User: Arginine is the signature residue of this site on large ribosomal subunit protein uL29, recurring near the N-terminus and along a helix.

The target: MELRAKALREMSDEELNEKLSSLKESLLRERSSVAMGGAPSSPGKMRSIRRQIARVLTVMEEKKR

The starting antibody Fv: VH: EVQLQQSGTVLARPGTSVKMSCKASGYTFSLDYVHWVKQRPGQGLEWIGSIDFIDGKINYKQKFKGKAKLTAVTSASTAYMEVNSLTNEDSAVYYCTRGVIGGLIDYWGQGTLVTVSA VL: DIQMTQTTSSLSASLGDRVTIGCRASQDIDDDLNWYQQKPDGAVRLLIYYVDDLKSGVPSRFSGSGSGTHFSLTISNLEQEDIGTYFCHQNYSDILTFGSGTKLEIK

Here is the predicted structure of the unmutated complex.
Amino acid sequence: MELRAKALREMSDEELNEKLSSLKESLLRERSSVAMGGAPSSPGKMRSIRRQIARVLTVMEEKKR
Amino acid sequence: EVQLQQSGTVLARPGTSVKMSCKASGYTFSLDYVHWVKQRPGQGLEWIGSIDFIDGKINYKQKFKGKAKLTAVTSASTAYMEVNSLTNEDSAVYYCTRGVIGGLIDYWGQGTLVTVSA
Amino acid sequence: DIQMTQTTSSLSASLGDRVTIGCRASQDIDDDLNWYQQKPDGAVRLLIYYVDDLKSGVPSRFSGSGSGTHFSLTISNLEQEDIGTYFCHQNYSDILTFGSGTKLEIK
């Protein structure tokens, strides 16, 4: 489930960092599966993961004063 | 605060080259991309390409391959774009922008005006 | 390349009006649609990302909607500071493209 910016703004810095780490791990798993000739990756899943990472990074930048 | 400071106005002659700069502050380049965008007078925005500051990978719109050259000096937090073989078609404002993964552009520089005239 | 079409090139409205700016993609771009505002002095900022996420510092009278190929930006209660040109943008492809822009004037 993709969290939107409003929900992400409710998270603590620690929660945002944990979310970011989890998403990066998910992206690595998707990229590794394709690179190793595994089952075809779902392009929509990778796109969703990238979009979620972008939201997290954008919200984290907003919180820096 | 994220800031992208671009170099000043350039008056150039046809056939020459221009190299413009974009200095970033208020964030690190470690997970960031710099995108360059062209806007001719009275026209819309046209993406030129991007450079990844971690691995230096560059992606160009096809029409700008060989026309524009993107580089970066990470230790100086500065990106550069060189446009060669200038013609009147290259007269434009050129924006540098910050992007995150996935091609989302979230911050813009103030633009560099390049005027090409004989 | 994915073409982004904004059929309305300019639009004139009164203070307090509700305006809607449309954008159409030449193919399904999922939710990878963003909106940018260019002020008359040339300054550009991100307004809305991924269809309807409002950038911090953007007034809540701005909203976005759509999916797939048809998207819109709505400005309610139009204010003088909203003068400028509005561009849609897709980041579905590795080759980014912008719409041609819709210039908003206050009469």

How does the antibody sit on it?

Model: Every structure and binding outcome here is computed rather than measured. Antibody residues carry H: or L: and are numbered sequentially along each chain; target residues have no prefix. Light-chain aspartates pair with R4, R47, R51 and R55, while tyrosines and CDR-H3 lie against the helix around A54 and T58. Each design is compared with the parent sequence, meaning the best one so far.

User: L:D53 in CDR-L2 forms salt bridges with R4 and R55, touches R4 and A5, and hydrogen-bonds to the A5 backbone. Would L:D53M be worth keeping?

Model: No, predicted binding declines sharply, and no reliable bound structure emerges. Methionine is uncharged, so the likely cause is the loss of a carboxylate that ties two target arginines together.

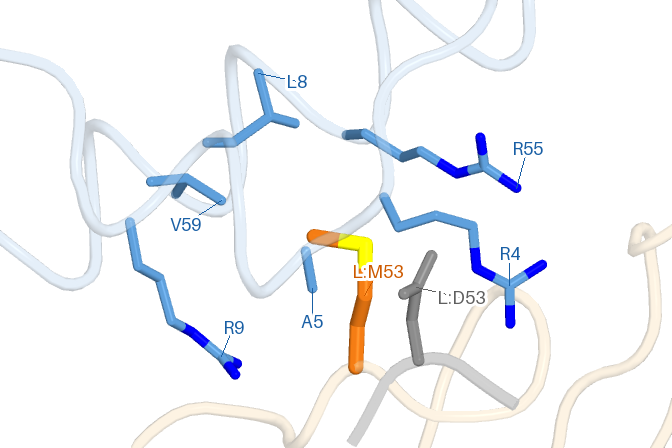
L:D53M near R4, A5 and R55, with the old side chain gray, the new one orange and target residues blue. Throughout, dashed lines are the polar contacts of just the one model drawn; the text counts only contacts that most of the models share.

User: The framework residue L:Y49 rests against R55 and T58. Is the L:Y49L design a better binder than the parent sequence?

Model: No, it is predicted to be poorer. Leucine touches A54 and R55 but not T58. L:D53 gains packing against R55 while L:Y50 loses it, H:V2 leaves E61, and the L:S56 backbone hydrogen bond to E62 disappears. The shorter side chain may let the interface settle differently.

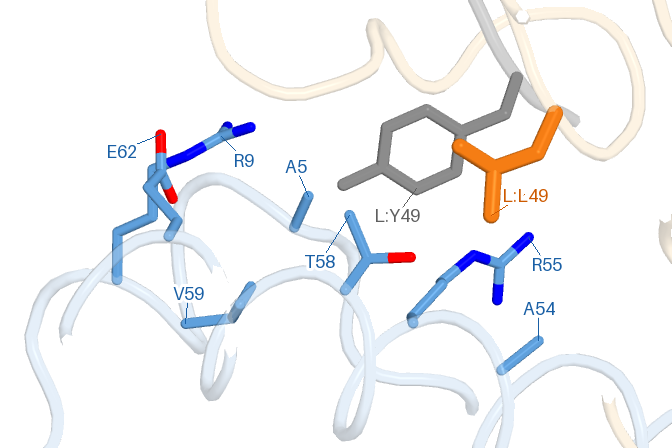
L:Y49L with target residues A54, R55 and T58.

User: L:Y50 in CDR-L2 lies across R51, A54 and R55 and makes a backbone hydrogen bond to R4. Is binding stronger or weaker with L:Y50T?

Model: Much weaker, by prediction, and the antibody cannot be placed with confidence. Threonine is probably too small to cover the helix as the ring does.

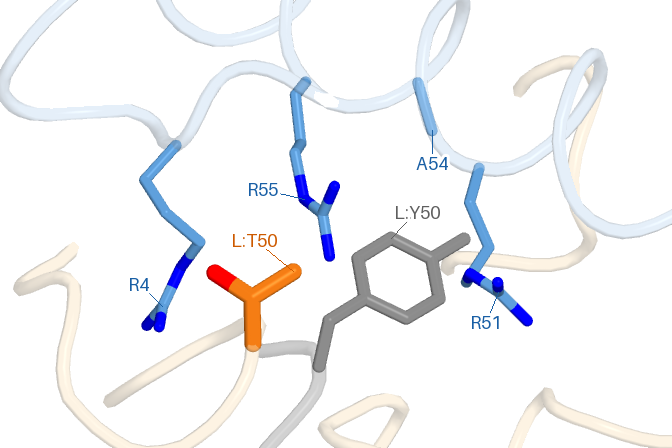
L:Y50T with target residues R4, R51, A54 and R55.

User: H:Y27 in CDR-H1 only grazes E61. Is H:Y27W worth adopting?

Model: Not especially; predicted binding barely changes, so the parent sequence stays. Tryptophan finds no lasting contact with the target, which suggests that extra bulk goes unused here.

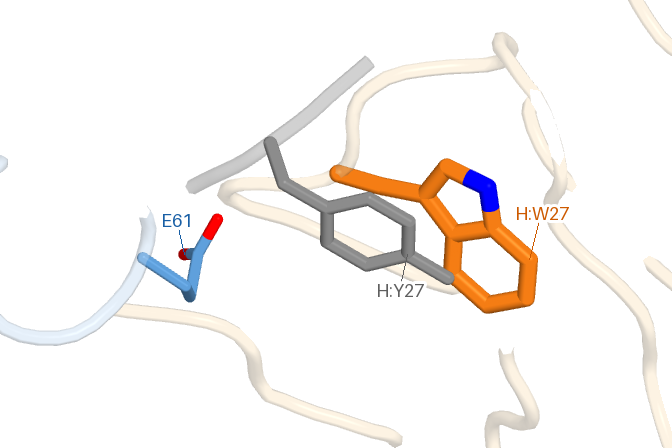
H:Y27W with target residue E61.

User: Back at L:Y49, against R55 and T58, does L:Y49W make a better binder?

Model: No, the modelled binder is poorer. Tryptophan keeps T58 but trades R55 for A5, and the hydrogen bonds from L:D53 to A5 and L:Y92 to R47 are lost. With leucine also falling short, this spot seems to suit tyrosine's size and shape.

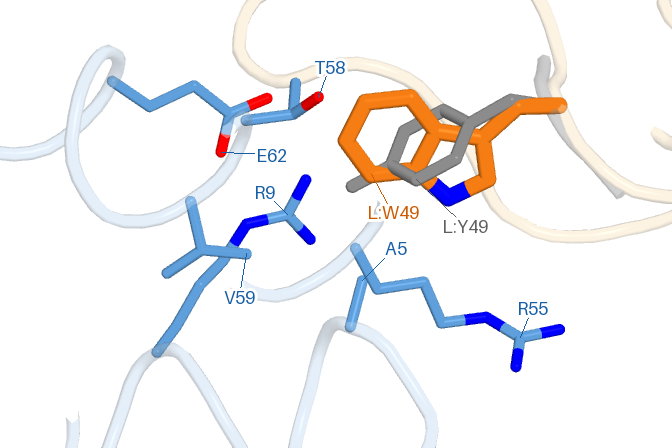
L:Y49W with target residues A5, R55 and T58.

User: L:D31 in CDR-L1 just brushes R51. Stronger or weaker with L:D31E?

Model: Stronger, as predicted by the models, and this design becomes the parent sequence. Glutamate forms a salt bridge with R4. Its extra methylene probably supplies the reach, and the pairing appears to outweigh the nearby negative charge of E2.

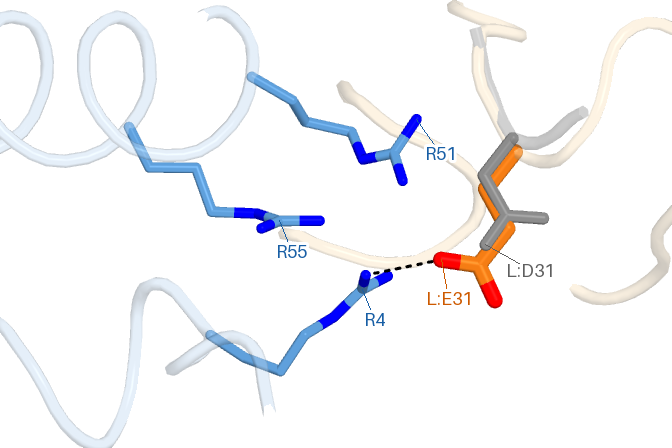
L:D31E with target residues R4, R51 and R55.

User: H:L104 in CDR-H3 has only marginal contact with A54 and T58. Would H:L104S be a substitution to keep?

Model: No, computed binding falls steeply, with no dependable bound arrangement. Such light contacts do not explain so large a loss. The leucine may support the loop's shape or the packing between the antibody chains, which a small polar serine would do poorly.

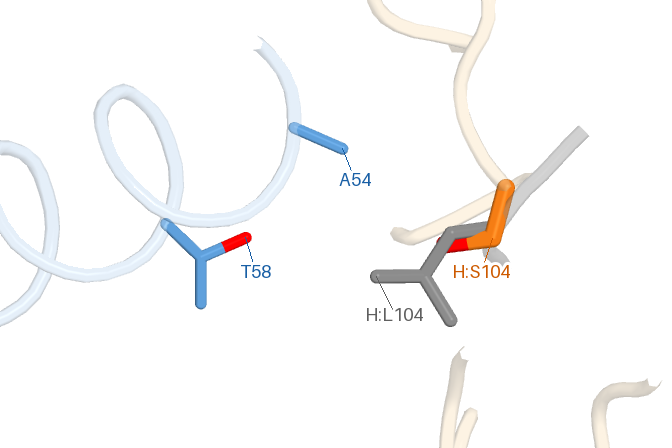
H:L104S with target residues A54 and T58.

User: H:K57 in CDR-H2 has no consistent contact with the target. Is the H:K57N design better than the parent sequence?

Model: Yes, it is the better binder in the predictions, and the substitution is carried forward. Asparagine makes no consistent contact either, so the contacts leave the gain unexplained. Removing a positive charge might help against an arginine-rich site.

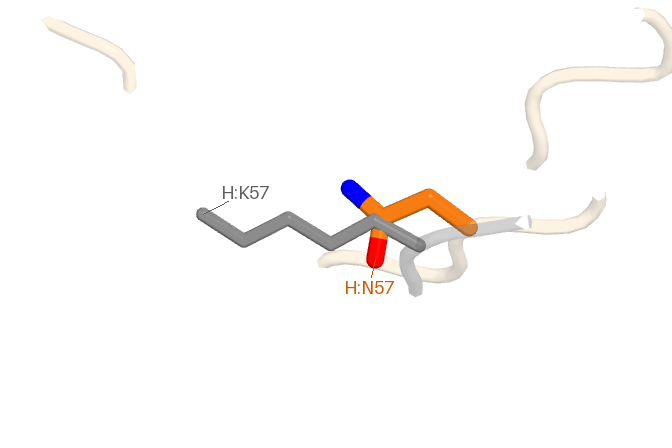
H:K57N, with no target residue near enough to be drawn.

User: H:V100 in CDR-H3 now sits against A54 and L57. Does H:V100S bind more strongly or more weakly?

Model: More weakly, according to the prediction. Serine only skims A54, and neighbouring H:I101 loses its contact there, although H:L104 gains one. This nonpolar patch likely suits valine's methyl groups better than a hydroxyl.

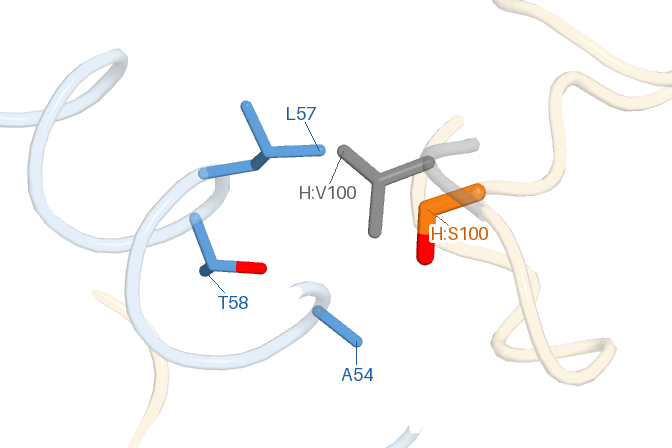
H:V100S with target residues A54, L57 and T58.

User: H:L31 in CDR-H1 holds no stable contact with the target. Is H:L31V worth keeping?

Model: No, expected binding declines. Valine also lacks a stable contact, and H:T28 gains a hydrogen bond to K64. Neither accounts for the loss, though a beta-branched side chain could alter the loop's conformation.

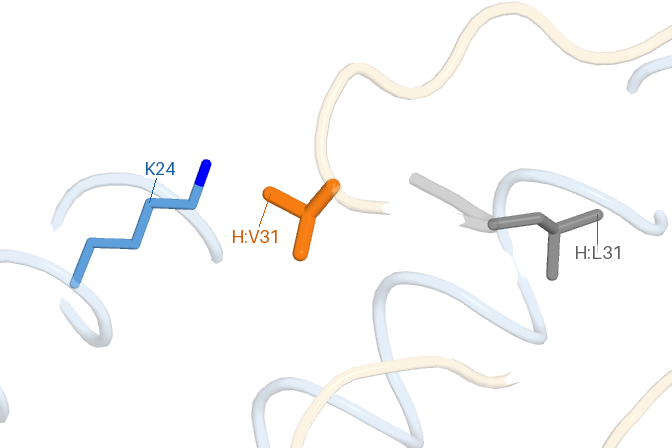
H:L31V with target residue K24, the old binder laid onto the new pose.

User: L:Y50 spans R51, A54 and R55, with its backbone bonded to R4. Does L:Y50D give a better binder?

Model: No, a far poorer one is predicted, without a trustworthy placement on the target. Despite the surrounding arginines, a negative charge apparently cannot replace the broad surface of the ring.

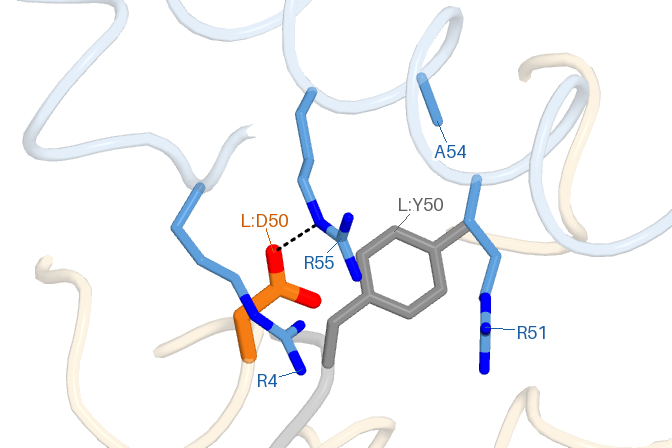
L:Y50D with target residues R4, R51, A54 and R55.

User: L:E31 pairs with R4 and lies close to E2. Stronger or weaker with the reversion L:E31D?

Model: Weaker in the prediction, so glutamate stays. Aspartate loses the salt bridge and again only brushes R51. The charge is identical, which points to side-chain length as the difference.

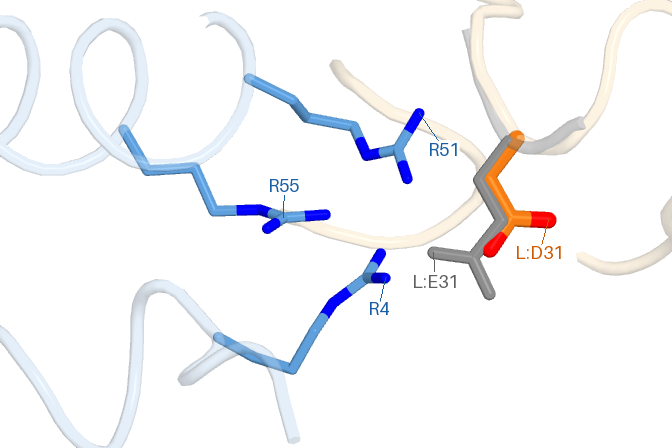
L:E31D with target residues R4, R51 and R55.

User: Would L:E31H, replacing that same partner of R4, be worth adopting?

Model: No, predicted binding drops a long way. Histidine makes no bridge to R4 and scarcely reaches R51. Further off, H:F29 loses contact with M60, and H:V100 with L57. Histidine is mostly neutral, so giving up the negative charge as well as the bridge may explain why it costs more than aspartate.

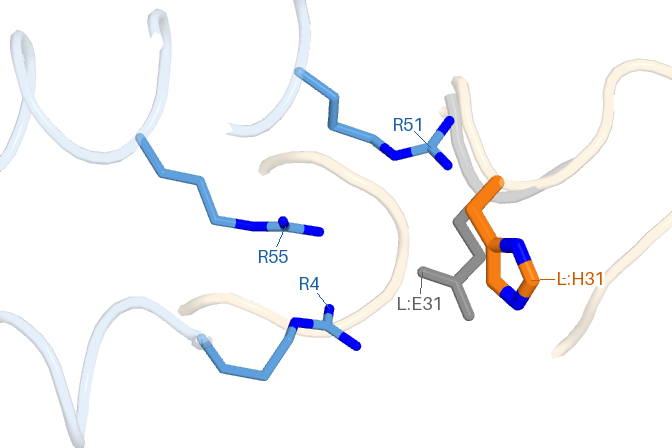
L:E31H with target residues R4, R51 and R55.

User: H:D106 in CDR-H3 sits near E61, which is also negative. Is the H:D106L design a better binder than the parent sequence?

Model: Yes, it is predicted to be better, and it becomes the parent sequence. Leucine settles against T58. The gain plausibly comes from relieving charge repulsion, adding nonpolar contact, or both; this design cannot separate the two.

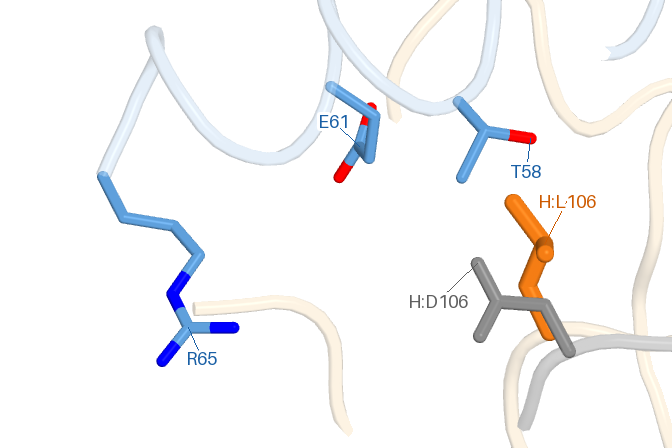
H:D106L with target residues T58, E61 and R65.

User: L:Y50 still covers R51, A54 and R55 and bonds to R4. Is binding stronger or weaker with L:Y50A?

Model: Far weaker, as modelled. Alanine keeps the backbone hydrogen bond to R4 and the contact with R51, but loses A54 and R55. Together with threonine and aspartate, this suggests that the position depends on a large side chain covering the helix.

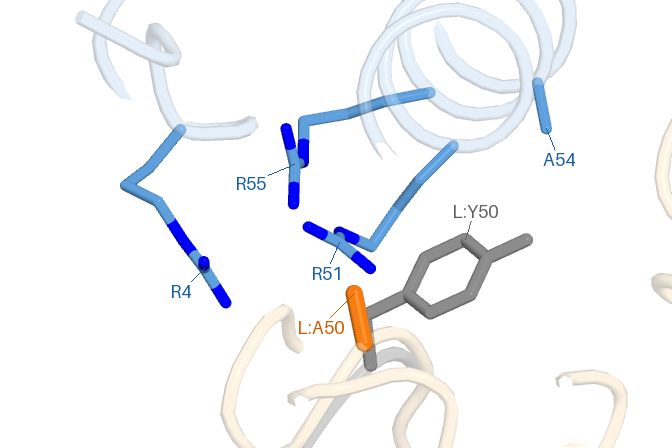
L:Y50A with target residues R4, R51, A54 and R55.

User: Which design is best overall?

Model: The one combining L:D31E, H:K57N and H:D106L. It is predicted to bind far better than the starting antibody, and its interface is modelled with confidence.

Its sequence: VH: EVQLQQSGTVLARPGTSVKMSCKASGYTFSLDYVHWVKQRPGQGLEWIGSIDFIDGNINYKQKFKGKAKLTAVTSASTAYMEVNSLTNEDSAVYYCTRGVIGGLILYWGQGTLVTVSA VL: DIQMTQTTSSLSASLGDRVTIGCRASQDIDEDLNWYQQKPDGAVRLLIYYVDDLKSGVPSRFSGSGSGTHFSLTISNLEQEDIGTYFCHQNYSDILTFGSGTKLEIK

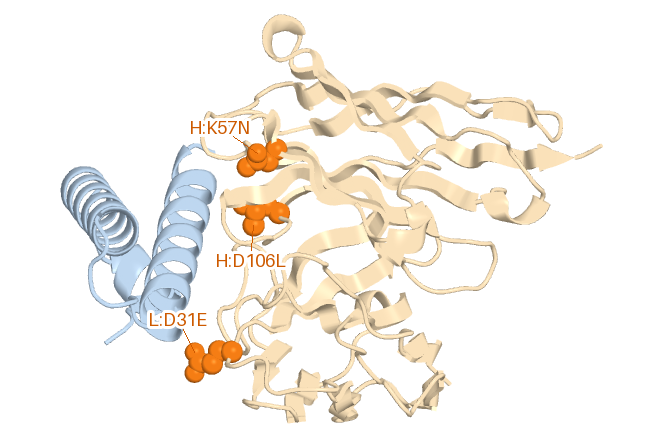
The whole final complex, with the target pale blue, the binder pale orange and side chains that differ from the start as orange spheres.

User: What does this target want from a binder?

Model: The predictions favor acidic light-chain residues facing the arginines: aspartate at L:53 for R4 and R55, and the longer glutamate at L:31 to reach R4. L:D30, L:D32 and L:D52 add salt bridges, though no substitution tests them. Tyrosine is favored at both L:49 and L:50, covering the helix from R51 to T58.

In CDR-H3, the predictions favor nonpolar side chains: valine at H:100 against A54 and L57, leucine at H:106 against T58, and leucine at H:104, perhaps as structural support. Away from direct contact, they prefer asparagine to lysine at H:57 and leucine to valine at H:31, for unclear reasons.

They argue against shrinking L:Y50, exchanging L:Y49 for leucine or tryptophan, removing the charge at L:31 or L:53, putting serine at H:100 or H:104, and leaving an acid at H:106 beside the target's E61.